A tryptophan on a loop was the most distinctive residue of this site on a DinB family protein from a Dehalococcoidia bacterium. The rest of the site mixed histidines, acidic residues and arginines with a few nonpolar side chains.

Target sequence: MDIQKLAQELQTAQQEVVVSLAGASERELHTAPEPGEWTASEVAAHVIEMQAMWMEKIANAGQEPDLARSHSEIERRTESVDAHSGDNLDTITRRLAGSCGRTVEILQGMSSSDLDRPVTYGHTAASGTALEAARSLVISHLSEHAQQITETRRAAGGG

Starting binder, a 65-residue minibinder: MPLTPEERRELEERLARLEEFIQLLIEAAARRGISPEDAMKRLQRIPEDRDALEEIQRIRTRLAR

This is the structural model for those sequences.
Amino acid sequence: MDIQKLAQELQTAQQEVVVSLAGASERELHTAPEPGEWTASEVAAHVIEMQAMWMEKIANAGQEPDLARSHSEIERRTESVDAHSGDNLDTITRRLAGSCGRTVEILQGMSSSDLDRPVTYGHTAASGTALEAARSLVISHLSEHAQQITETRRAAGGG
Amino acid sequence: MPLTPEERRELEERLARLEEFIQLLIEAAARRGISPEDAMKRLQRIPEDRDALEEIQRIRTRLAR
Repeated sequence: MDIQKLAQELQTAQQEVVVSLAGASERELHTAPEPGEWTASEVAAHVIEMQAMWMEKIANAGQEPDLARSHSEIERRTESVDAHSGDNLDTITRRLAGSCGRTVEILQGMSSSDLDRPVTYGHTAASGTALEAARSLVISHLSEHAQQITETRRAAGGG
Repeated sequence: MPLTPEERRELEERLARLEEFIQLLIEAAARRGISPEDAMKRLQRIPEDRDALEEIQRIRTRLAR
């Protein structure tokens, strides 16, 4: 697997998130589909925080192969969502573009041998390669959240 | 096959770390006024959190044998 092919997979998933937010009204962005569930803006804030964070950890696997969030990284996830829960579409779009670009930049700075490095996720004792982690923690994760945003907007009365 | 004492200890340690991870997420949500029930709904929608919850259940099943 070469880096350019994986970057294309990443950018395809990133585009799914971009499309899922396209044209969202303020009501669609800020209405939870059920009490206690994230709004579309909160899911977007999570995506913005997590994708670059996961890719940075994956790129650093040679020094720290355990990808699991530390206590402070758990807090940072929660704080990021809370701090940005009220963002409008223009703000979300700008921040998402920046996060997407940084995540691609990190991946493109890696070598093919970096993708073969062993990693673990200590919370579940899962193990695999950096390639598998990029696909599961970032790429598939982005696609799931793109679908979540679409569903959340639909529940808020469609869009 | 029954778990050896070492295998059981390793599973119990992993379970404790997973339960601590989930508890930290619940507490972070509570600081923002979100009930444990609602926090759990959010965890089910985040792939790595859902995976941790599923692993907890798998370990509990193994320890119960």

The binder's first helix lay along target I74 and H123, its second passed the loop bearing that tryptophan, W38, and its third began near target R77 and H141. All structures and changes in binding were predictions, not measurements. Each candidate was built from the best design so far, the incumbent, and compared with it. Substitutions always refer to the binder.

## Candidate 1: R45H

For R45H, the predicted binding verdict was neutral. The arginine, in helix 2, had formed a salt bridge with target E37 and rested against Q148. Histidine hydrogen-bonded to E37 and, through the backbone, to Q148, which perhaps made up for the lost charge pair. The incumbent stayed.

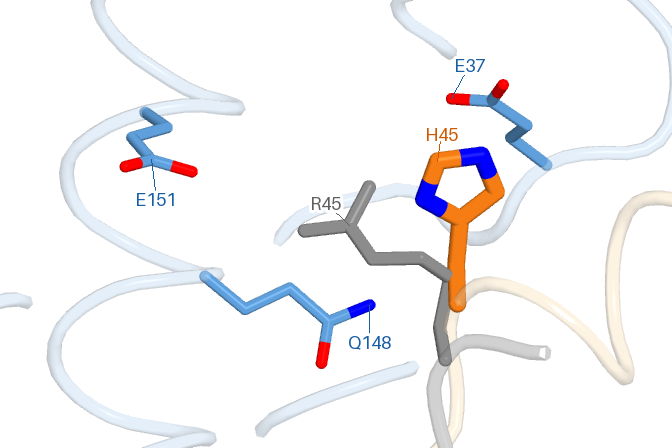
R45H beside target E37, Q148 and E151, with the old side chain gray, the new one orange and target residues blue. These views use one predicted model apiece and draw its polar contacts as dashes; some don't hold up in repeat predictions, and the text doesn't count them.

## Candidate 2: F21R and I46Y

After F21R and I46Y, predicted affinity was greatly reduced. In helix 1, F21 had lain against target I74 and H123, while I46, in the loop before helix 3, had leaned on target W38. The candidate could not be placed reliably. Adding a charge at one nonpolar contact or bulk at the other might each have been responsible.

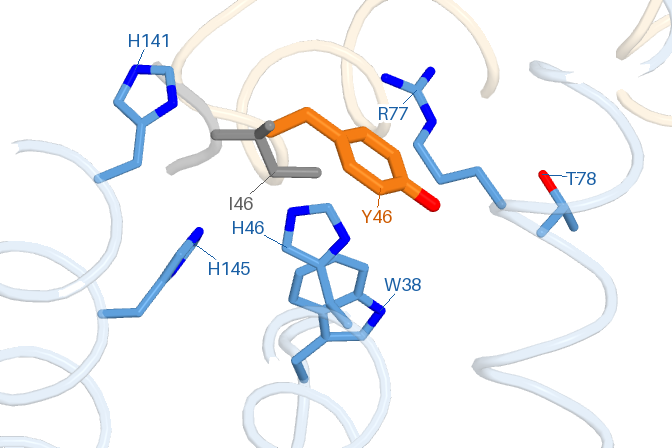
I46Y among target W38, H46, R77, T78, H141 and H145.

## Candidate 3: D49N

D49N fell far behind the incumbent in predicted binding. The aspartate, in helix 3, had formed a salt bridge with target R77, and with asparagine no dependable binding arrangement emerged. The two side chains are nearly the same shape, so the negative charge was probably what mattered.

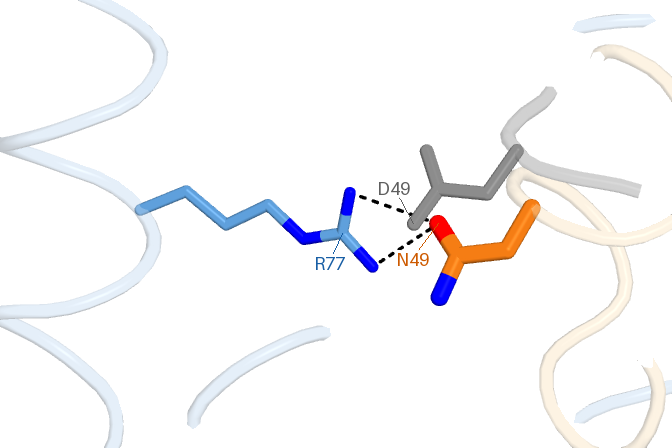
D49N beside target R77.

## Candidate 4: P47E

The computed verdict on P47E was reduced binding. At the start of helix 3, proline had fitted against target H141, E144 and H145. Glutamate kept touching H141 and hydrogen-bonded to H145, but no longer rested on E144. A flexible acid probably suited this partly acidic surface less well than a compact, rigid ring.

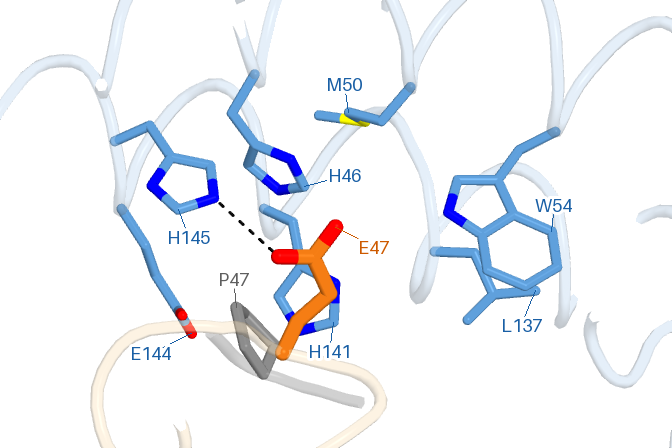
P47E among target H46, M50, W54, L137, H141, E144 and H145.

## Candidate 5: I46R and E48S

Computationally, the binder carrying I46R and E48S bound far less favorably than the incumbent. Binder I46 had contacted target W38, and binder E48 had lain against target W54 while pairing with R77. No trustworthy model of the new complex resulted. Removing an acid and adding a base near R77 plausibly upset the charge balance, though neither substitution was tested alone.

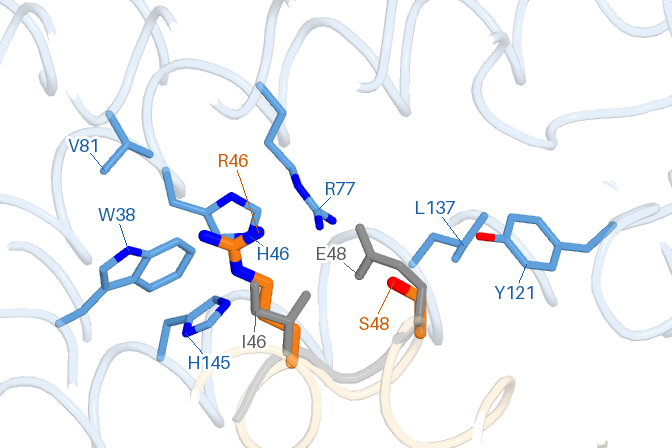
E48S and I46R laid onto the earlier design's pose, with target W38, H46, R77, V81, Y121, L137 and H145.

## Candidate 6: L18A

With L18A, the incumbent was outperformed in predicted binding. Leucine in helix 1 had pressed against target H123, which alanine only grazed. Less contact does not itself explain a gain, but the smaller side chain may have let the helix sit more comfortably against that loop. L18A was carried forward.

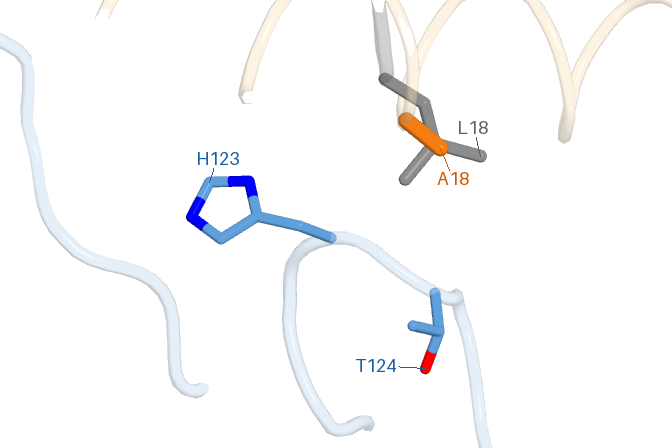
L18A beside target H123 and T124.

## Candidate 7: F21M

Looking at F21M, the predicted binding verdict was unfavorable. Phenylalanine had spanned target I74 and H123, whereas methionine reached only I74. Elsewhere, some packing was gained, but binder K41 lost its hydrogen bond to the target P35 backbone and binder R45 its salt bridge to E151. A broad, flat ring seemed better suited to covering this patch.

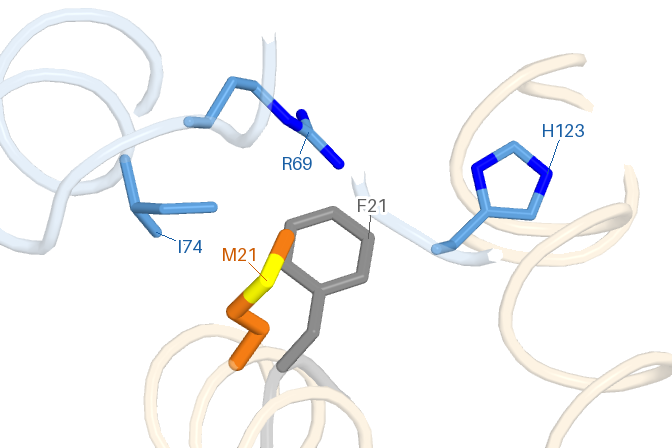
F21M beside target R69, I74 and H123.

## Candidate 8: A52Q

Predicted affinity after A52Q was reduced. The alanine, in helix 3, had only brushed target T124. Glutamine reached G122 and hydrogen-bonded to the backbone of H123 and T124, and further contacts appeared elsewhere. These additions did not explain the decline, although polar groups must shed water to form such bonds and do not always repay that cost.

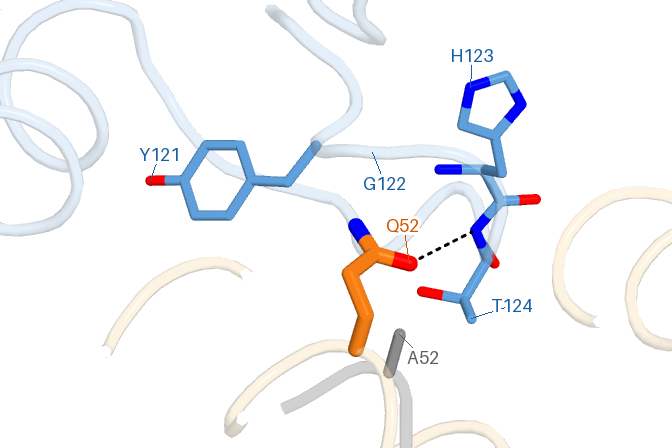
A52Q beside target Y121, G122, H123 and T124.

## Candidate 9: P47E

P47E, now on the L18A background, trailed the incumbent badly in predicted binding. Proline had rested on target H141, while this time the glutamate sat close to target E144. Repulsion between the acids was a plausible contributor, on top of the loss of the proline ring.

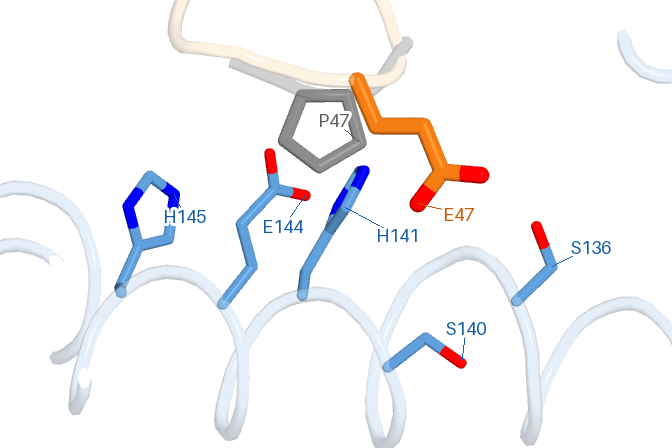
P47E among target S136, S140, H141, E144 and H145.

## Candidate 10: R31H and R42I

The verdict on R31H with R42I was weaker predicted binding. In helix 1, the salt bridge from binder R31 to target E75 gave way to a hydrogen bond and packing. In helix 2, isoleucine preserved the contact R42 had made with target W38 but could not reproduce its hydrogen bond to the G36 backbone. Either change could have contributed.

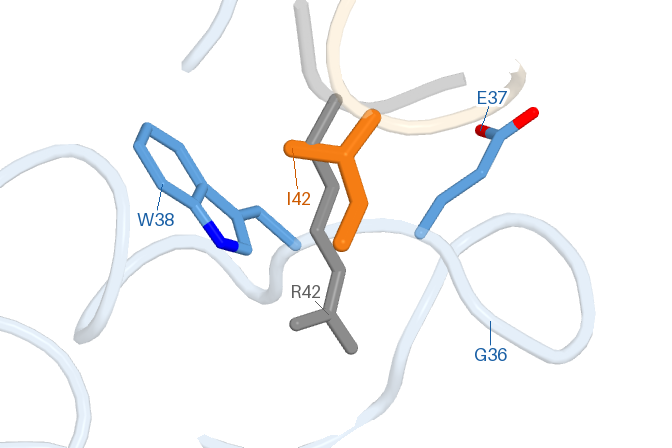
R42I beside target G36, E37 and W38.

## Candidate 11: P47T

The binder carrying P47T was computed to bind much less well than the incumbent. Threonine retained proline's contact with target H141 and added a hydrogen bond to E144, so the contacts did not account for the drop. Since glutamate had also fared poorly, proline's contribution may have been to fix the backbone where helix 3 began.

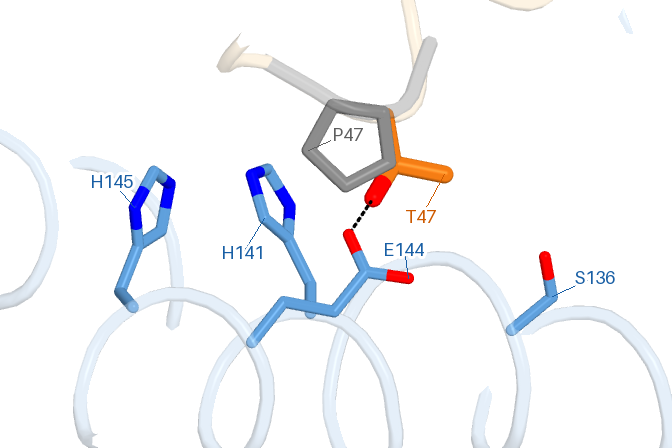
P47T among target S136, H141, E144 and H145.

## Candidate 12: R42L

Against R42L, the incumbent remained the better predicted binder. Leucine lay against target G36 and E37, giving up arginine's W38 contact and its hydrogen bond to the G36 backbone. Binder K41 also lost its bond to target P35, while binder A18 gained contacts at H123 and T124. The W38 loop appeared to prefer a side chain able to donate a hydrogen bond.

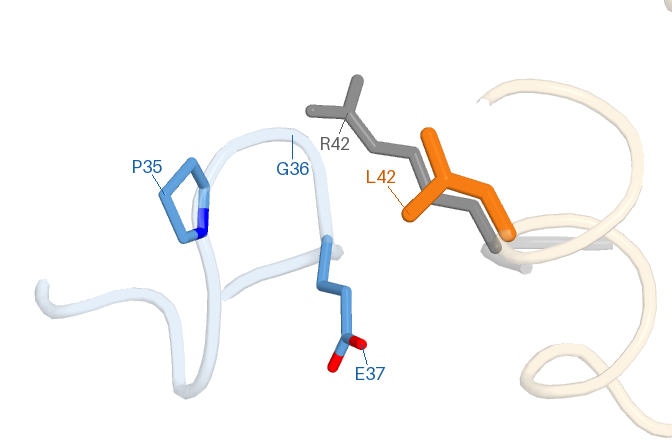
R42L with the old binder laid onto the new pose, beside target P35, G36 and E37.

## Candidate 13: D38S

For D38S, the computed binding verdict was neutral. Aspartate and serine both rested against target G36 from helix 2, suggesting that this contact did not depend on charge. The incumbent was retained.

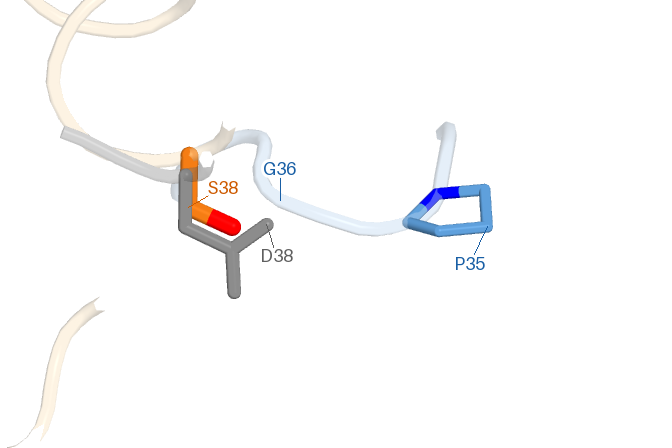
D38S beside target P35 and G36.

## Candidate 14: I46F

After I46F, predicted affinity dropped sharply. Isoleucine had contacted target W38, and phenylalanine extended to target H46 and R77 as well, while binder K41 lost its hydrogen bond to target P35. The ring may have crowded a space suited to isoleucine. That reading also fitted the earlier candidates with tyrosine or arginine here, though both carried another substitution.

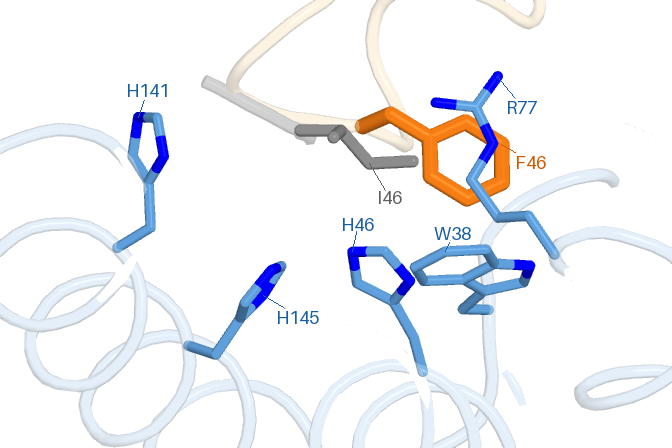
I46F among target W38, H46, R77, H141 and H145.

## Candidate 15: R14L and R42K

Together, R14L and R42K surpassed the incumbent in predicted binding. In helix 1, leucine settled against target T124 and A125, which arginine had hardly reached. Lysine preserved both the hydrogen bond to the target G36 backbone and the W38 contact. Binder E55 gained a hydrogen bond to the target A125 backbone, although salt bridges from binder R17 to D66 and binder R45 to E151 disappeared. Better nonpolar packing was a possible cause, but neither substitution could be credited alone. Both were carried forward.

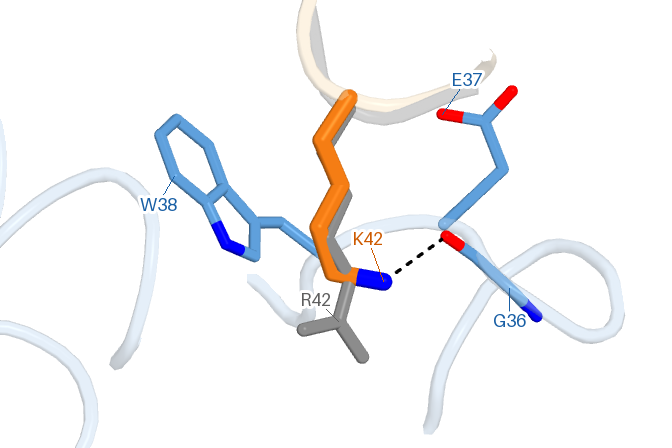
R42K beside target G36, E37 and W38.

## Candidate 16: D38R

The computed verdict on D38R was greatly reduced binding. Where aspartate had rested on target G36, arginine formed a salt bridge with E34 and a hydrogen bond to the P35 backbone. In helix 1, binder L25 lost target I74 and binder R32 lost E79, although binder R17 regained D66. Unlike the small serine, the long arginine may have disturbed how the binder sat.

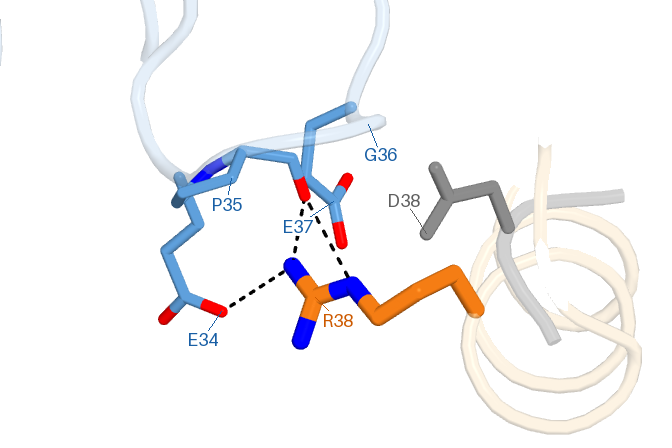
D38R beside target E34, P35, G36 and E37.

## Candidate 17: K42L

Computationally, the binder with K42L bound far worse than the incumbent. Leucine touched target E37 and W38 but lacked lysine's hydrogen bond to the G36 backbone. The binder shifted, breaking the links from its R17, R32 and K41 to target G122, E79 and P35, respectively. As with the earlier nonpolar replacements here, the missing hydrogen bond seemed a likely cause.

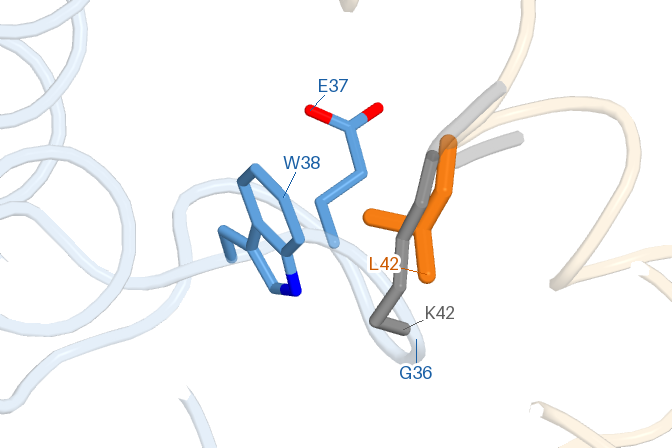
K42L beside target G36, E37 and W38.

## Candidate 18: F21Y and R50M

Faced with F21Y and R50M, the incumbent stayed ahead in predicted binding. Tyrosine kept phenylalanine's contacts with target I74 and H123. In helix 3, methionine surrendered arginine's salt bridge to target E144 and found no lasting partner. Binder R17 and R32 also lost their links to target G122 and E79. The missing E144 bridge was the more obvious suspect, but a cost from tyrosine's hydroxyl could not be excluded.

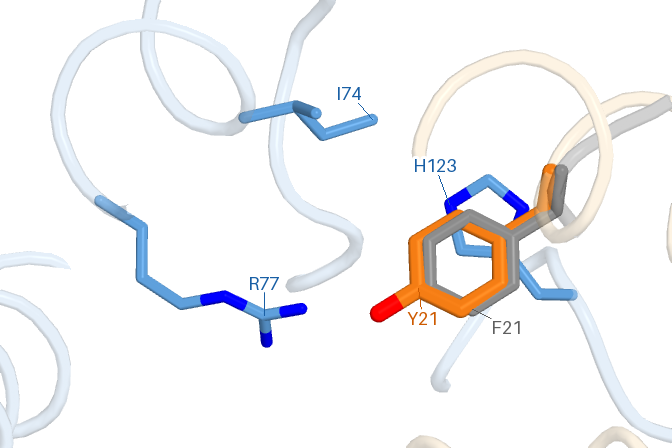
F21Y beside target I74, R77 and H123.

## Candidate 19: L25A

Looking at L25A, the predicted binding verdict was favorable. Leucine in helix 1 had leaned on target I74, whereas alanine only skimmed I74 and R77. Binder A28, a turn further along, now met target E75, suggesting that the smaller side chain let the helix approach more closely. L25A was carried forward.

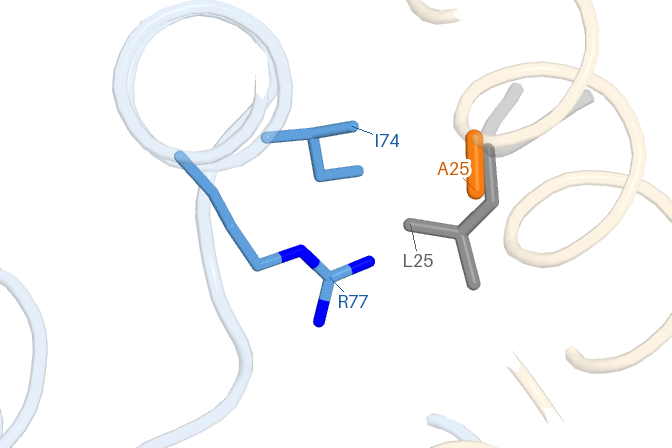
L25A beside target I74 and R77.

## What the target favored

The best design combined R14L, L18A, L25A and R42K. Its predicted binding was far better than the starting binder's, and its interface was modelled with confidence.

Final sequence: MPLTPEERRELEELLARAEEFIQLAIEAAARRGISPEDAMKKLQRIPEDRDALEEIQRIRTRLAR

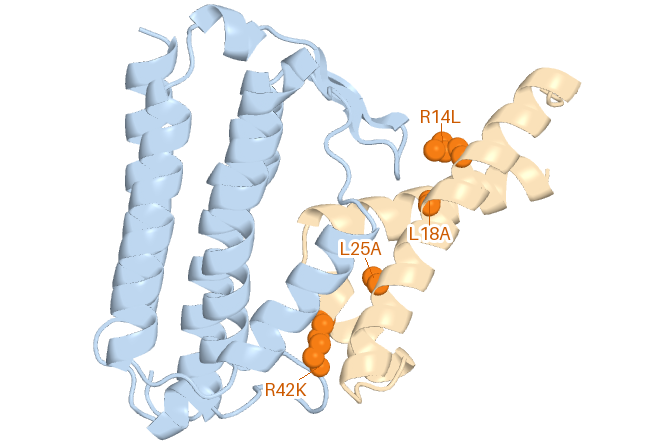
The whole final complex, with the target pale blue, the binder pale orange and side chains that differ from the start as orange spheres.

Along helix 1, the predictions favored phenylalanine at binder position 21, spanning target I74 and H123, flanked by alanines at 18 and 25. Leucine at 14 covered target T124 and A125, though it was tested only alongside R42K. Binder R31 and R32 paired with the acidic stretch of target E75, E79 and D82.

At the target's W38 loop, they favored lysine or arginine at binder position 42, able to lie against the tryptophan while hydrogen-bonding to the G36 backbone. Isoleucine suited binder position 46, a small side chain suited 38, and 45 accepted arginine or histidine opposite target E37.

At the start of helix 3, they favored proline at binder position 47 against target H141, and a negative charge at 49 facing target R77. Binder E48 also paired with R77, and binder R50 with target E144, although neither was changed alone.

The predictions argued against neutralizing binder D49, replacing P47, or placing a nonpolar residue at 42, methionine at 21, an aromatic ring at 46, arginine at 38 or glutamine at 52. Several candidates that added contacts were predicted to bind worse, so fit and matching charge appeared to matter more than sheer amount of contact.